User: What chemical problem does this site on a bacterial phosphoesterase pose for a minibinder?

The target is: MTRIGLLSDTHGYLDDRIAHHLRDCDEIWHAGDFGDARVVDELQSLAPRFRGVYGNIDGTDVRRTQPLVQNFEVEGLRVLMTHIGGYPGHYAPAARPLLAAAQPGLFITGHSHILRVMPDKKLGLLHLNPGAAGRHGFHQVRTLLRFGIEAGKVVDLQAVELGKRAG

The starting binder is: QEEEKYIDPILLMKVAKKKLGIDGKLLTLTINVDNFTPESMRKFPLDPFATGKEIEIKFDYEDEDENQ

Here is the predicted structure of the unmutated complex.
Amino acid sequence: MTRIGLLSDTHGYLDDRIAHHLRDCDEIWHAGDFGDARVVDELQSLAPRFRGVYGNIDGTDVRRTQPLVQNFEVEGLRVLMTHIGGYPGHYAPAARPLLAAAQPGLFITGHSHILRVMPDKKLGLLHLNPGAAGRHGFHQVRTLLRFGIEAGKVVDLQAVELGKRAG
Amino acid sequence: QEEEKYIDPILLMKVAKKKLGIDGKLLTLTINVDNFTPESMRKFPLDPFATGKEIEIKFDYEDEDENQ
């Protein structure tokens, strides 16, 4: 079983709560809007493997090392991650050809700052948005997701409350 | 058109905090994705102490401030 810590939309903010929930993960995945390259560097130091995609607010310092799209496999599960992708029934136009080509079992986005756990029975995938871990935006609560991947499936999915955005 | 509604984990956390009297604590919600559907949630109400075997929603909590 591979343990994953998934977060997004840090917007330059990291704290001990984030690190506390990520430090025992095998991989850390970031779905975009890092805010700056320091966030990339700090997260990369917390786990043996790091996978990120850049978001709409990220500048050259982040985009230089982080791709627009991640398409990879972990323990038999095909994962597609991109910052702006929508959600089941409302996929973004740019995400549709990516989904068709990759045929993922797990589709991850950020951008909206809205925590989502949404199976898509039509496409045979699970959609996740970890919400925003940072303090910038319209979300009231900062969140991240933790889960295992085992035998091609997401297991032990945890939605973690990090604290109030404004507190 | 029921597949358009999604189960909002933030709402689940808020309801759980109110029922448990832990508004000042940080919550971790464990979700069984196979049973995380609008139909299952309508049939089994959101109660941290009244869970059906078909819906495995577990709650953990800690103080907002670190204990360490």
């Amino acid at each position: 079983m591979t343990r994953i810590g998934l977060l997004s939309d840090t917007h330059g903010y990291l704290d001990d709560r984030i690190a506390h929930h990520l430090r025992d993960c095998d991989e850390i995945w970031h779905a975009g809007d890092f805010g700056d390259a320091r966030v990339v560097d700090e997260l990369q130091s917390l786990a043996p493997r790091f996978r990120g995609v850049y978001g709409n607010i990220d500048g050259t310092d982040v985009r230089r090392t982080q791709p627009l799209v991640q398409n990879f496999e972990v323990e038999g599960l095909r994962v597609l991650m991109t910052h702006i992708g929508g959600y089941p029934g409302h996929y973004a136009p740019a995400a549709r050809p990516l989904l068709a080509a990759a045929q993922p079992g797990l589709f991850i986005t950020g951008h909206s700052h809205i925590l989502r756990v949404m199976p898509d029975k039509k496409l045979g995938l699970l959609h996740l948005n970890p919400g925003a871990a940072g303090r910038h935006g319209f979300h009231q609560v900062r969140t991240l997701l933790r889960f295992g991947i085992e035998a091609g499936k997401v297991v032990d999915l945890q939605a973690v409350e990090l604290g109030k955005r404004a507190g | 058109q029921e597949e358009e509604k999604y189960i909002d984990p933030i709402l689940l956390m808020k309801v759980a905090k109110k029922k448990l009297g832990i508004d000042g604590k940080l919550l971790t919600l464990t979700i069984n994705v196979d049973n995380f559907t609008p139909e299952s949630m309508r049939k089994f109400p959101l109660d941290p102490f009244a869970t059906g075997k078909e819906i495995e929603i577990k709650f953990d909590y800690e103080d907002e401030d670190e204990n360490q």

Expert: A binder must satisfy the backbone of an exposed strand while covering nonpolar side chains set among charged ones. Binder L27, L29 and I31 form backbone hydrogen bonds with target E161, A159 and L157, respectively, and the binder's first helix lies against target L115. All structures and binding effects described here are computed predictions, not measurements.

User: With the starting binder as parent, what does L29E+E66N do?

Expert: L29, in the first strand, pairs with target A159, while loop residue E66 grazes target R17. The mutant underperforms badly in silico and has no reliable bound pose. A charge in the pairing strand may be responsible, but the substitutions are not separated.

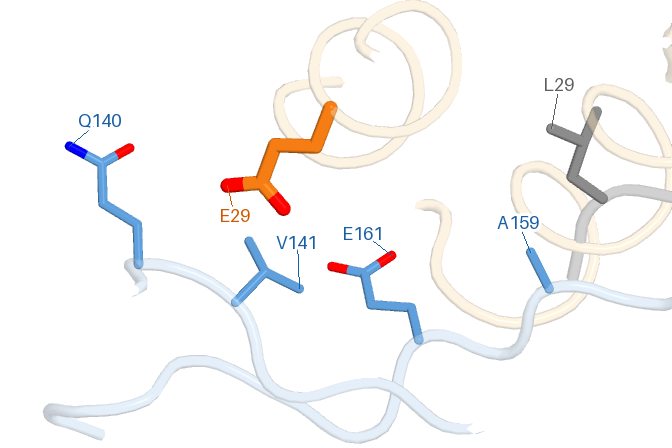
L29E overlaid on the parent's pose, with the old side chain gray, the new one orange, and target Q140, V141, A159 and E161 blue. Dashes in these pictures mark polar contacts in a single prediction; the text counts only contacts that most of the models share.

User: What about M41L?

Expert: M41, in the second helix, makes no lasting target contact. The mutant ties with the parent in silico and is not kept. Leucine also finds no partner, and a salt bridge from binder D34 to target K153 disappears at no apparent cost.

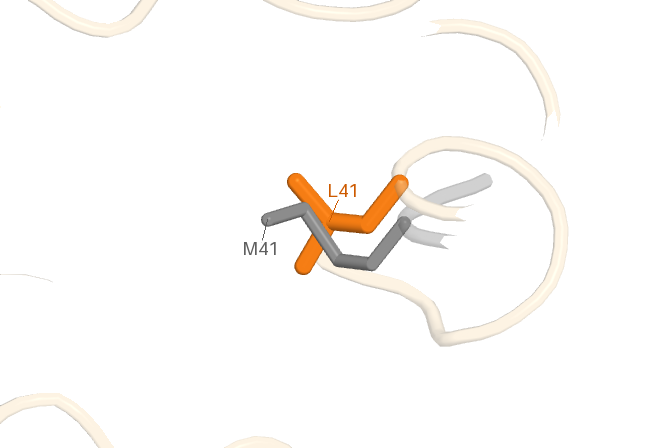
M41L, with no target residue near enough to show.

User: And P9L?

Expert: P9, in the first helix, rests on target L115. This mutant outperforms the parent in silico and replaces it. L9 reaches both L115 and V117 of the target, although binder I10 loses its contact with target L115. The longer side chain probably covers this nonpolar patch better.

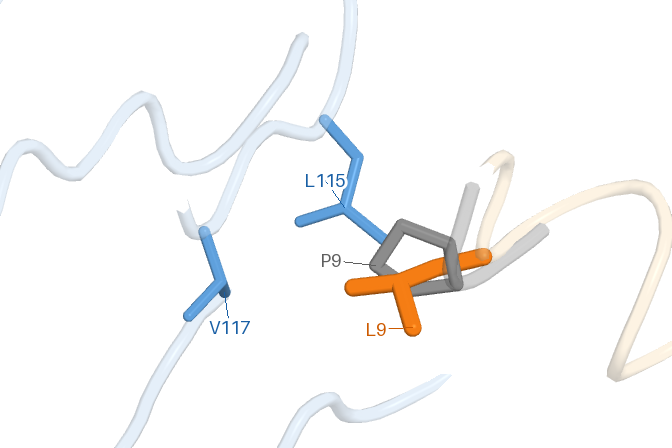
P9L beside target L115 and V117.

User: How does L26D fare?

Expert: L26, in the first strand, nestles against target R17, E161 and L162. In silico, the mutant underperforms by a wide margin. No dependable pose emerges, probably because a short, charged aspartate cannot reproduce leucine's nonpolar fit.

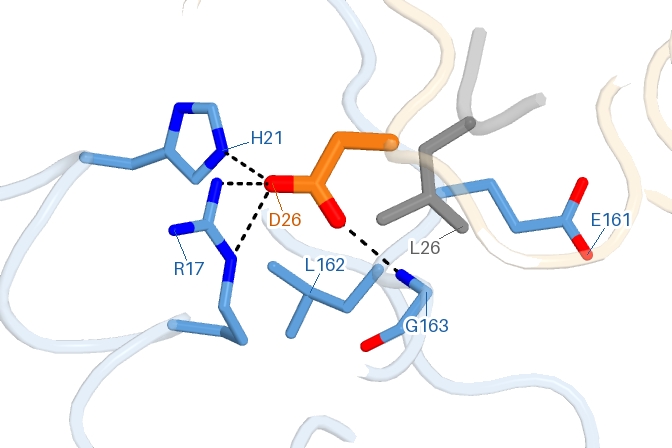
L26D among target R17, H21, E161 and L162.

User: What does M41L do now that the parent carries P9L?

Expert: M41 still has no stable contact with the target. This time the mutant outperforms in silico and becomes the parent. L41 meets target P119, binder I10 regains target L115, and binder K14 hydrogen-bonds to target Q140. The substitution's value seems to depend on its background.

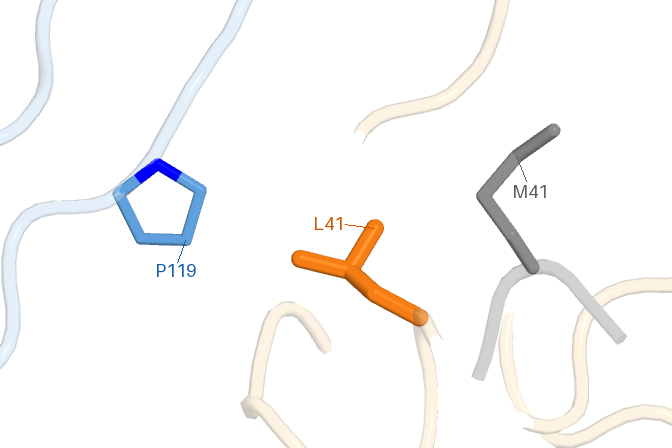
M41L near target P119, with the parent overlaid on the new pose.

User: What happens with L26I+L27K?

Expert: L26 contacts target R17, E161 and L162, and its strand neighbor L27 bonds through its backbone to target E161. The pair underperforms severely in silico, leaving the binder's placement uncertain. Either isoleucine's different branching or lysine's charge could disturb the strand's fit.

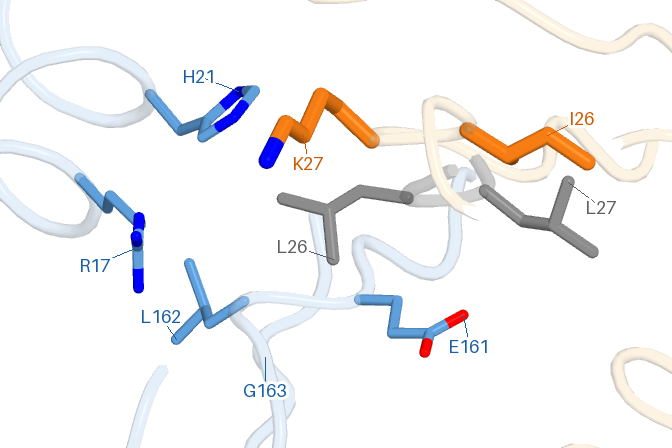
L26I+L27K with target R17, H21, E161 and L162.

User: And L27H+P38Y?

Expert: L27 pairs with target E161, and P38, in the second helix, leans on target K121. This mutant greatly underperforms in silico. With no trustworthy pose, the cause is unclear: histidine might unsettle the strand, or bulky tyrosine might disrupt the helix's position.

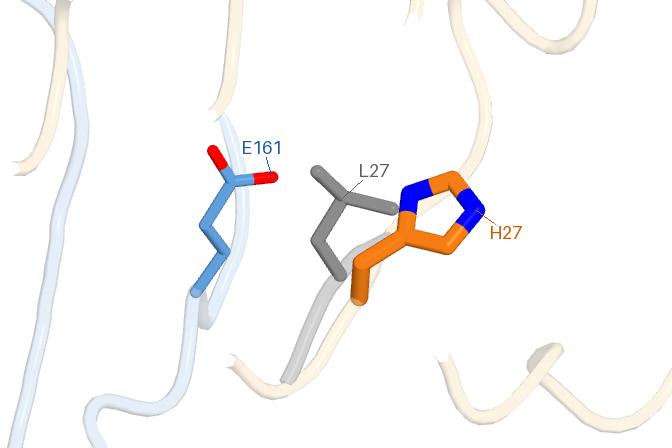
L27H beside target E161.

User: What does T30V change?

Expert: T30, in the first strand, lies against target Q158. The mutant underperforms in silico. V30 only skims target D156, L157 and Q158, and binder L41 loses target P119. Valine is similar in size but lacks the hydroxyl, which may suit these partly polar surroundings.

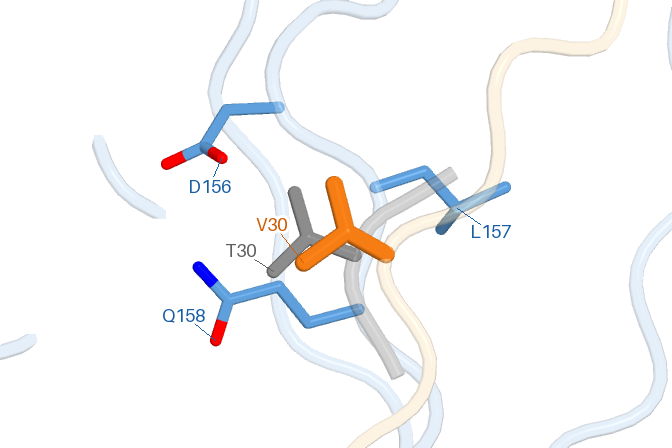
T30V near target D156, L157 and Q158.

User: How about L26K+F36E?

Expert: L26 sits against target R17, E161 and L162, while loop residue F36 covers target V117 and P119. In silico the mutant underperforms heavily, and no convincing complex forms. Both substitutions put charge where a hydrophobic side chain packs, so either could be responsible.

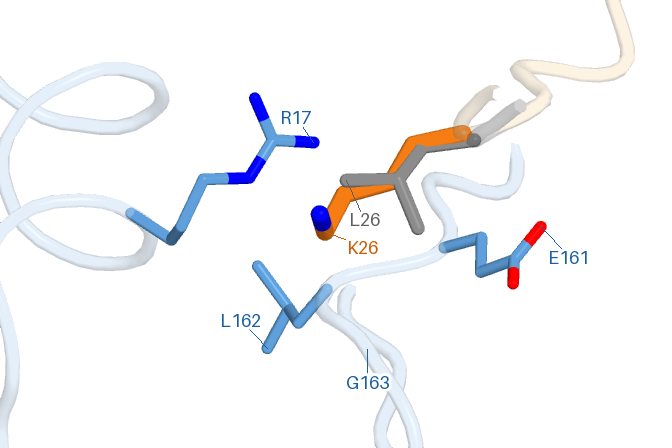
L26K with target R17, E161, L162 and G163.

User: What comes of M13I?

Expert: M13 reaches from the first helix to target A159 and E161. The mutant underperforms sharply in silico. I13 merely brushes target E161, binder F36 and L41 lose target P119, and binder P38 loses target K121. Isoleucine probably lacks methionine's flexible reach, shifting how the binder sits.

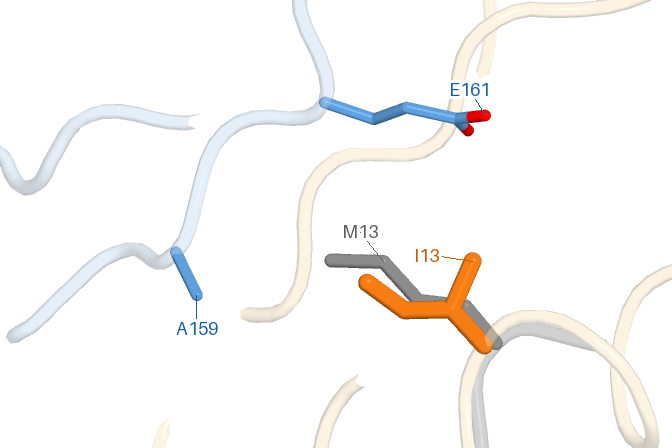
M13I beside target A159 and E161.

User: And Y6L+G52A?

Expert: Loop residue Y6 touches target M118, while G52, in the third helix, has no regular target partner. The mutant far outperforms the parent in silico and is carried forward. L6 contacts target R116 and M118, and binder V33 moves from target L157 to L126, while binder P38 and L41 lose their packing on target K121 and P119. Leucine may fit better and alanine may stabilize the helix, but neither can be credited alone.

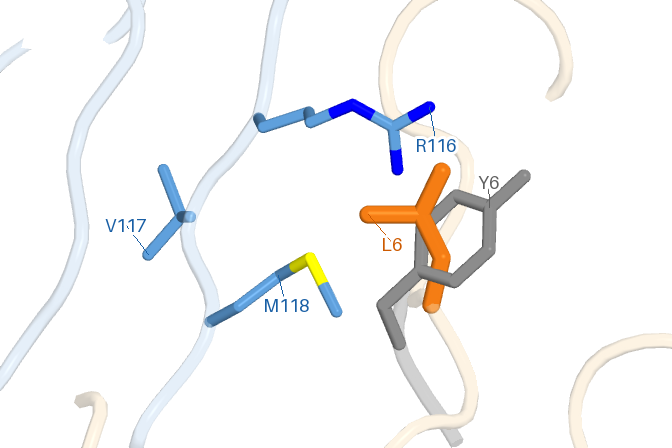
Y6L with target R116, V117 and M118.

User: What does P38S do?

Expert: In this parent, P38 only grazes target K121. The mutant underperforms dramatically in silico. S38 makes no lasting contact, and binder V33 regains target L157. These changes do not explain the result; proline's rigidity may help shape the second helix.

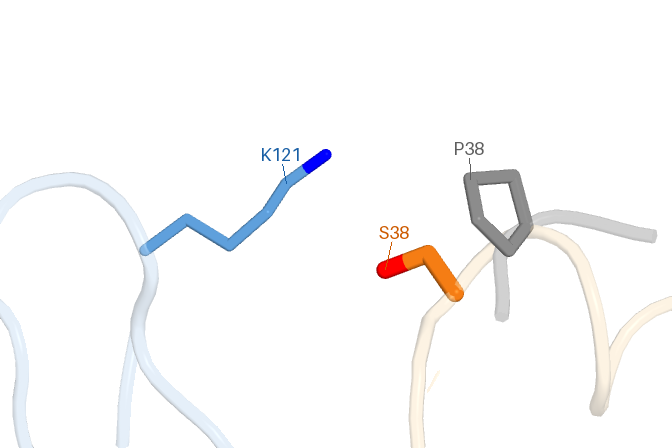
P38S near target K121.

User: How does E3D compare?

Expert: E3, in the N-terminal loop, lightly touches target M118. The mutant roughly matches the parent in silico and is not kept. The shorter aspartate loses that contact, which apparently contributes little.

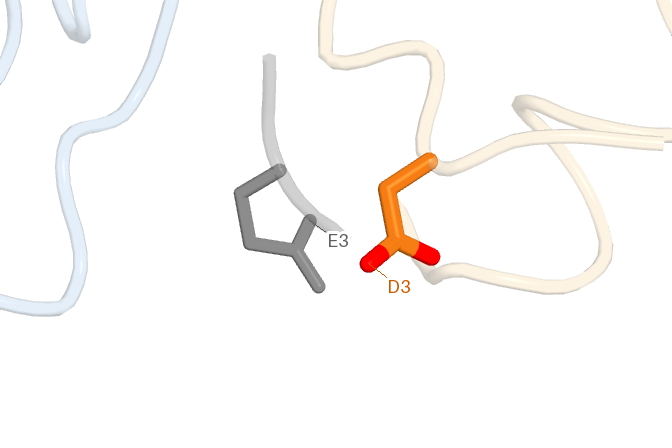
E3D, with the parent overlaid on the new pose and no target residue close enough to show.

User: And E66D?

Expert: E66, in the C-terminal loop, has no persistent target contact here. Performance in silico is essentially unchanged, so the parent stays. D66 keeps the charge and likewise finds no partner.

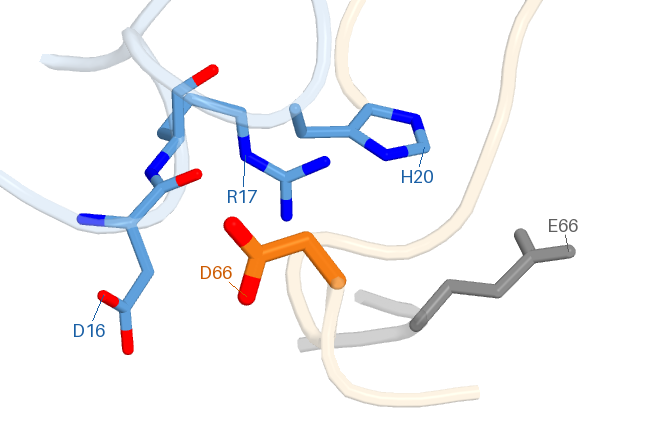
E66D near target D16, R17 and H20, with the parent overlaid on the new pose.

User: What about L29M+E66D?

Expert: L29 pairs with target A159, and E66 remains unengaged. This combination underperforms in silico. M29 keeps the backbone bond, D66 stays free, and binder V33 picks up target L157. Since E66D alone is neutral, L29M is the likelier cause. The contacts do not show why, though leucine may support the strand better.

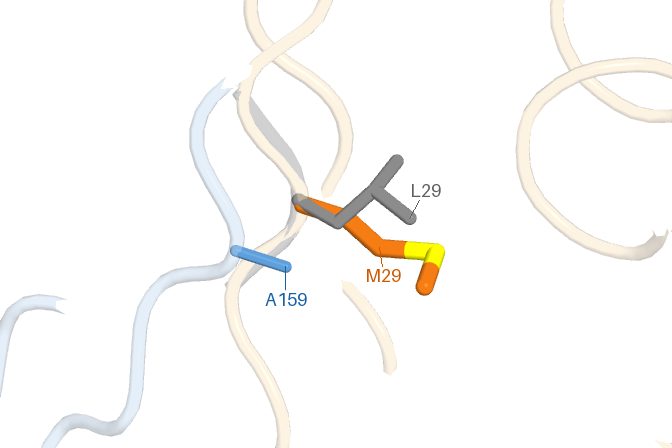
L29M beside target A159.

User: What is the effect of Q1L?

Expert: Q1, at the binder's N-terminus, holds no consistent contact. The mutant comes out level in silico and is not adopted. L1 is also unengaged, and a new hydrogen bond from binder N67 to target H20 brings no evident gain.

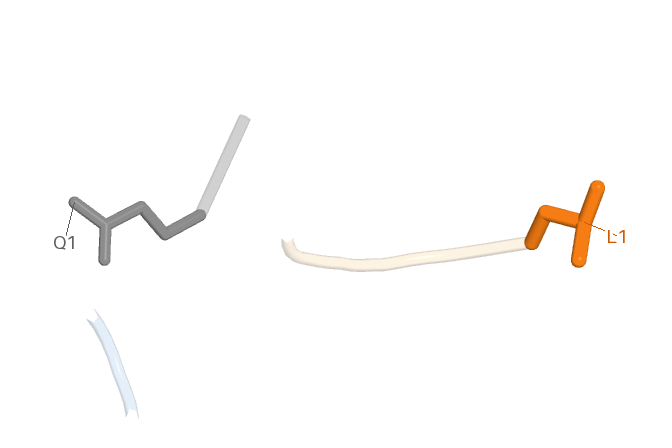
Q1L, with the parent overlaid on the new pose and no target residue within drawing range.

User: And N67Q?

Expert: N67, in the C-terminal loop, brushes target R17 and H20. In silico, mutant and parent perform about equally, so the parent stays. Q67 has no stable contact, while the backbone of binder E66 bonds to target R17. The tail seems to trade contacts with little consequence.

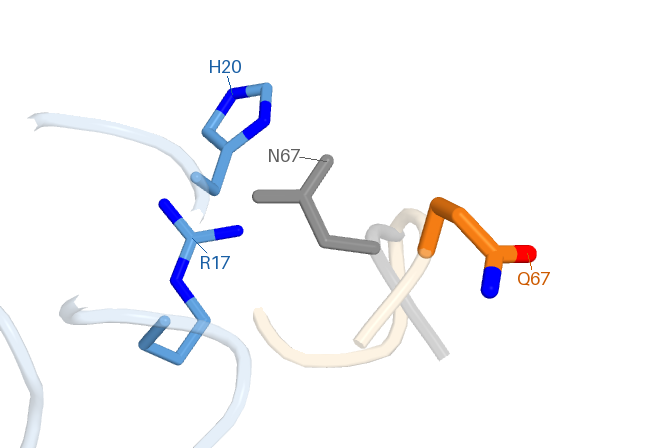
N67Q near target R17 and H20.

User: Which design is best overall, and what does this target want from a binder?

Expert: The best carries Y6L+P9L+M41L+G52A. It far outperforms the starting binder in silico, and its interface is predicted with confidence.

Its sequence is: QEEEKLIDLILLMKVAKKKLGIDGKLLTLTINVDNFTPESLRKFPLDPFATAKEIEIKFDYEDEDENQ

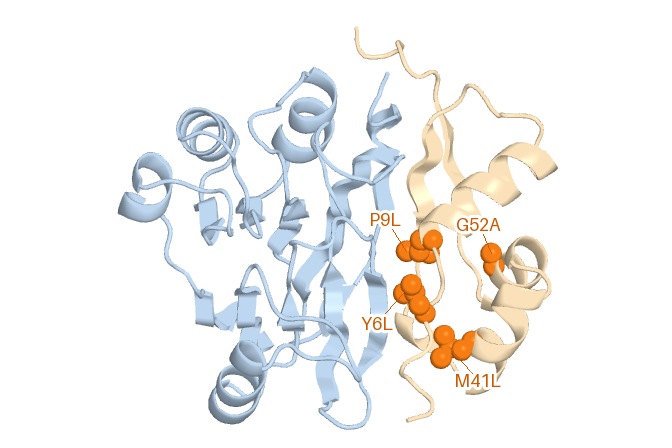
The whole final complex, with the target pale blue, the binder pale orange, and side chains that differ from the start as orange spheres.

The predictions favor backbone pairing from binder L27, L29 and I31 to target E161, A159 and L157. Along that binder strand, they prefer leucine at 26, probably leucine at 29, and threonine over valine at 30, beside target Q158. From the first helix, flexible M13 reaches target A159 and E161, and binder K17 forms a salt bridge with the latter.

They also favor hydrophobic cover from target L115 to P119, supplied by binder L6, L9, I10 and F36, with binder V33 on target L126. Elsewhere in the binder, proline is preferred at 38, leucine at 41 helps once L9 is present, and the benefit of L6 and A52 is known only as a pair.

The predictions argue against placing charge at the binder strand's leucines, most clearly at 26, and against assuming that conservative substitutions such as M13I or T30V are harmless. The single substitutions at the binder's termini make little predicted difference.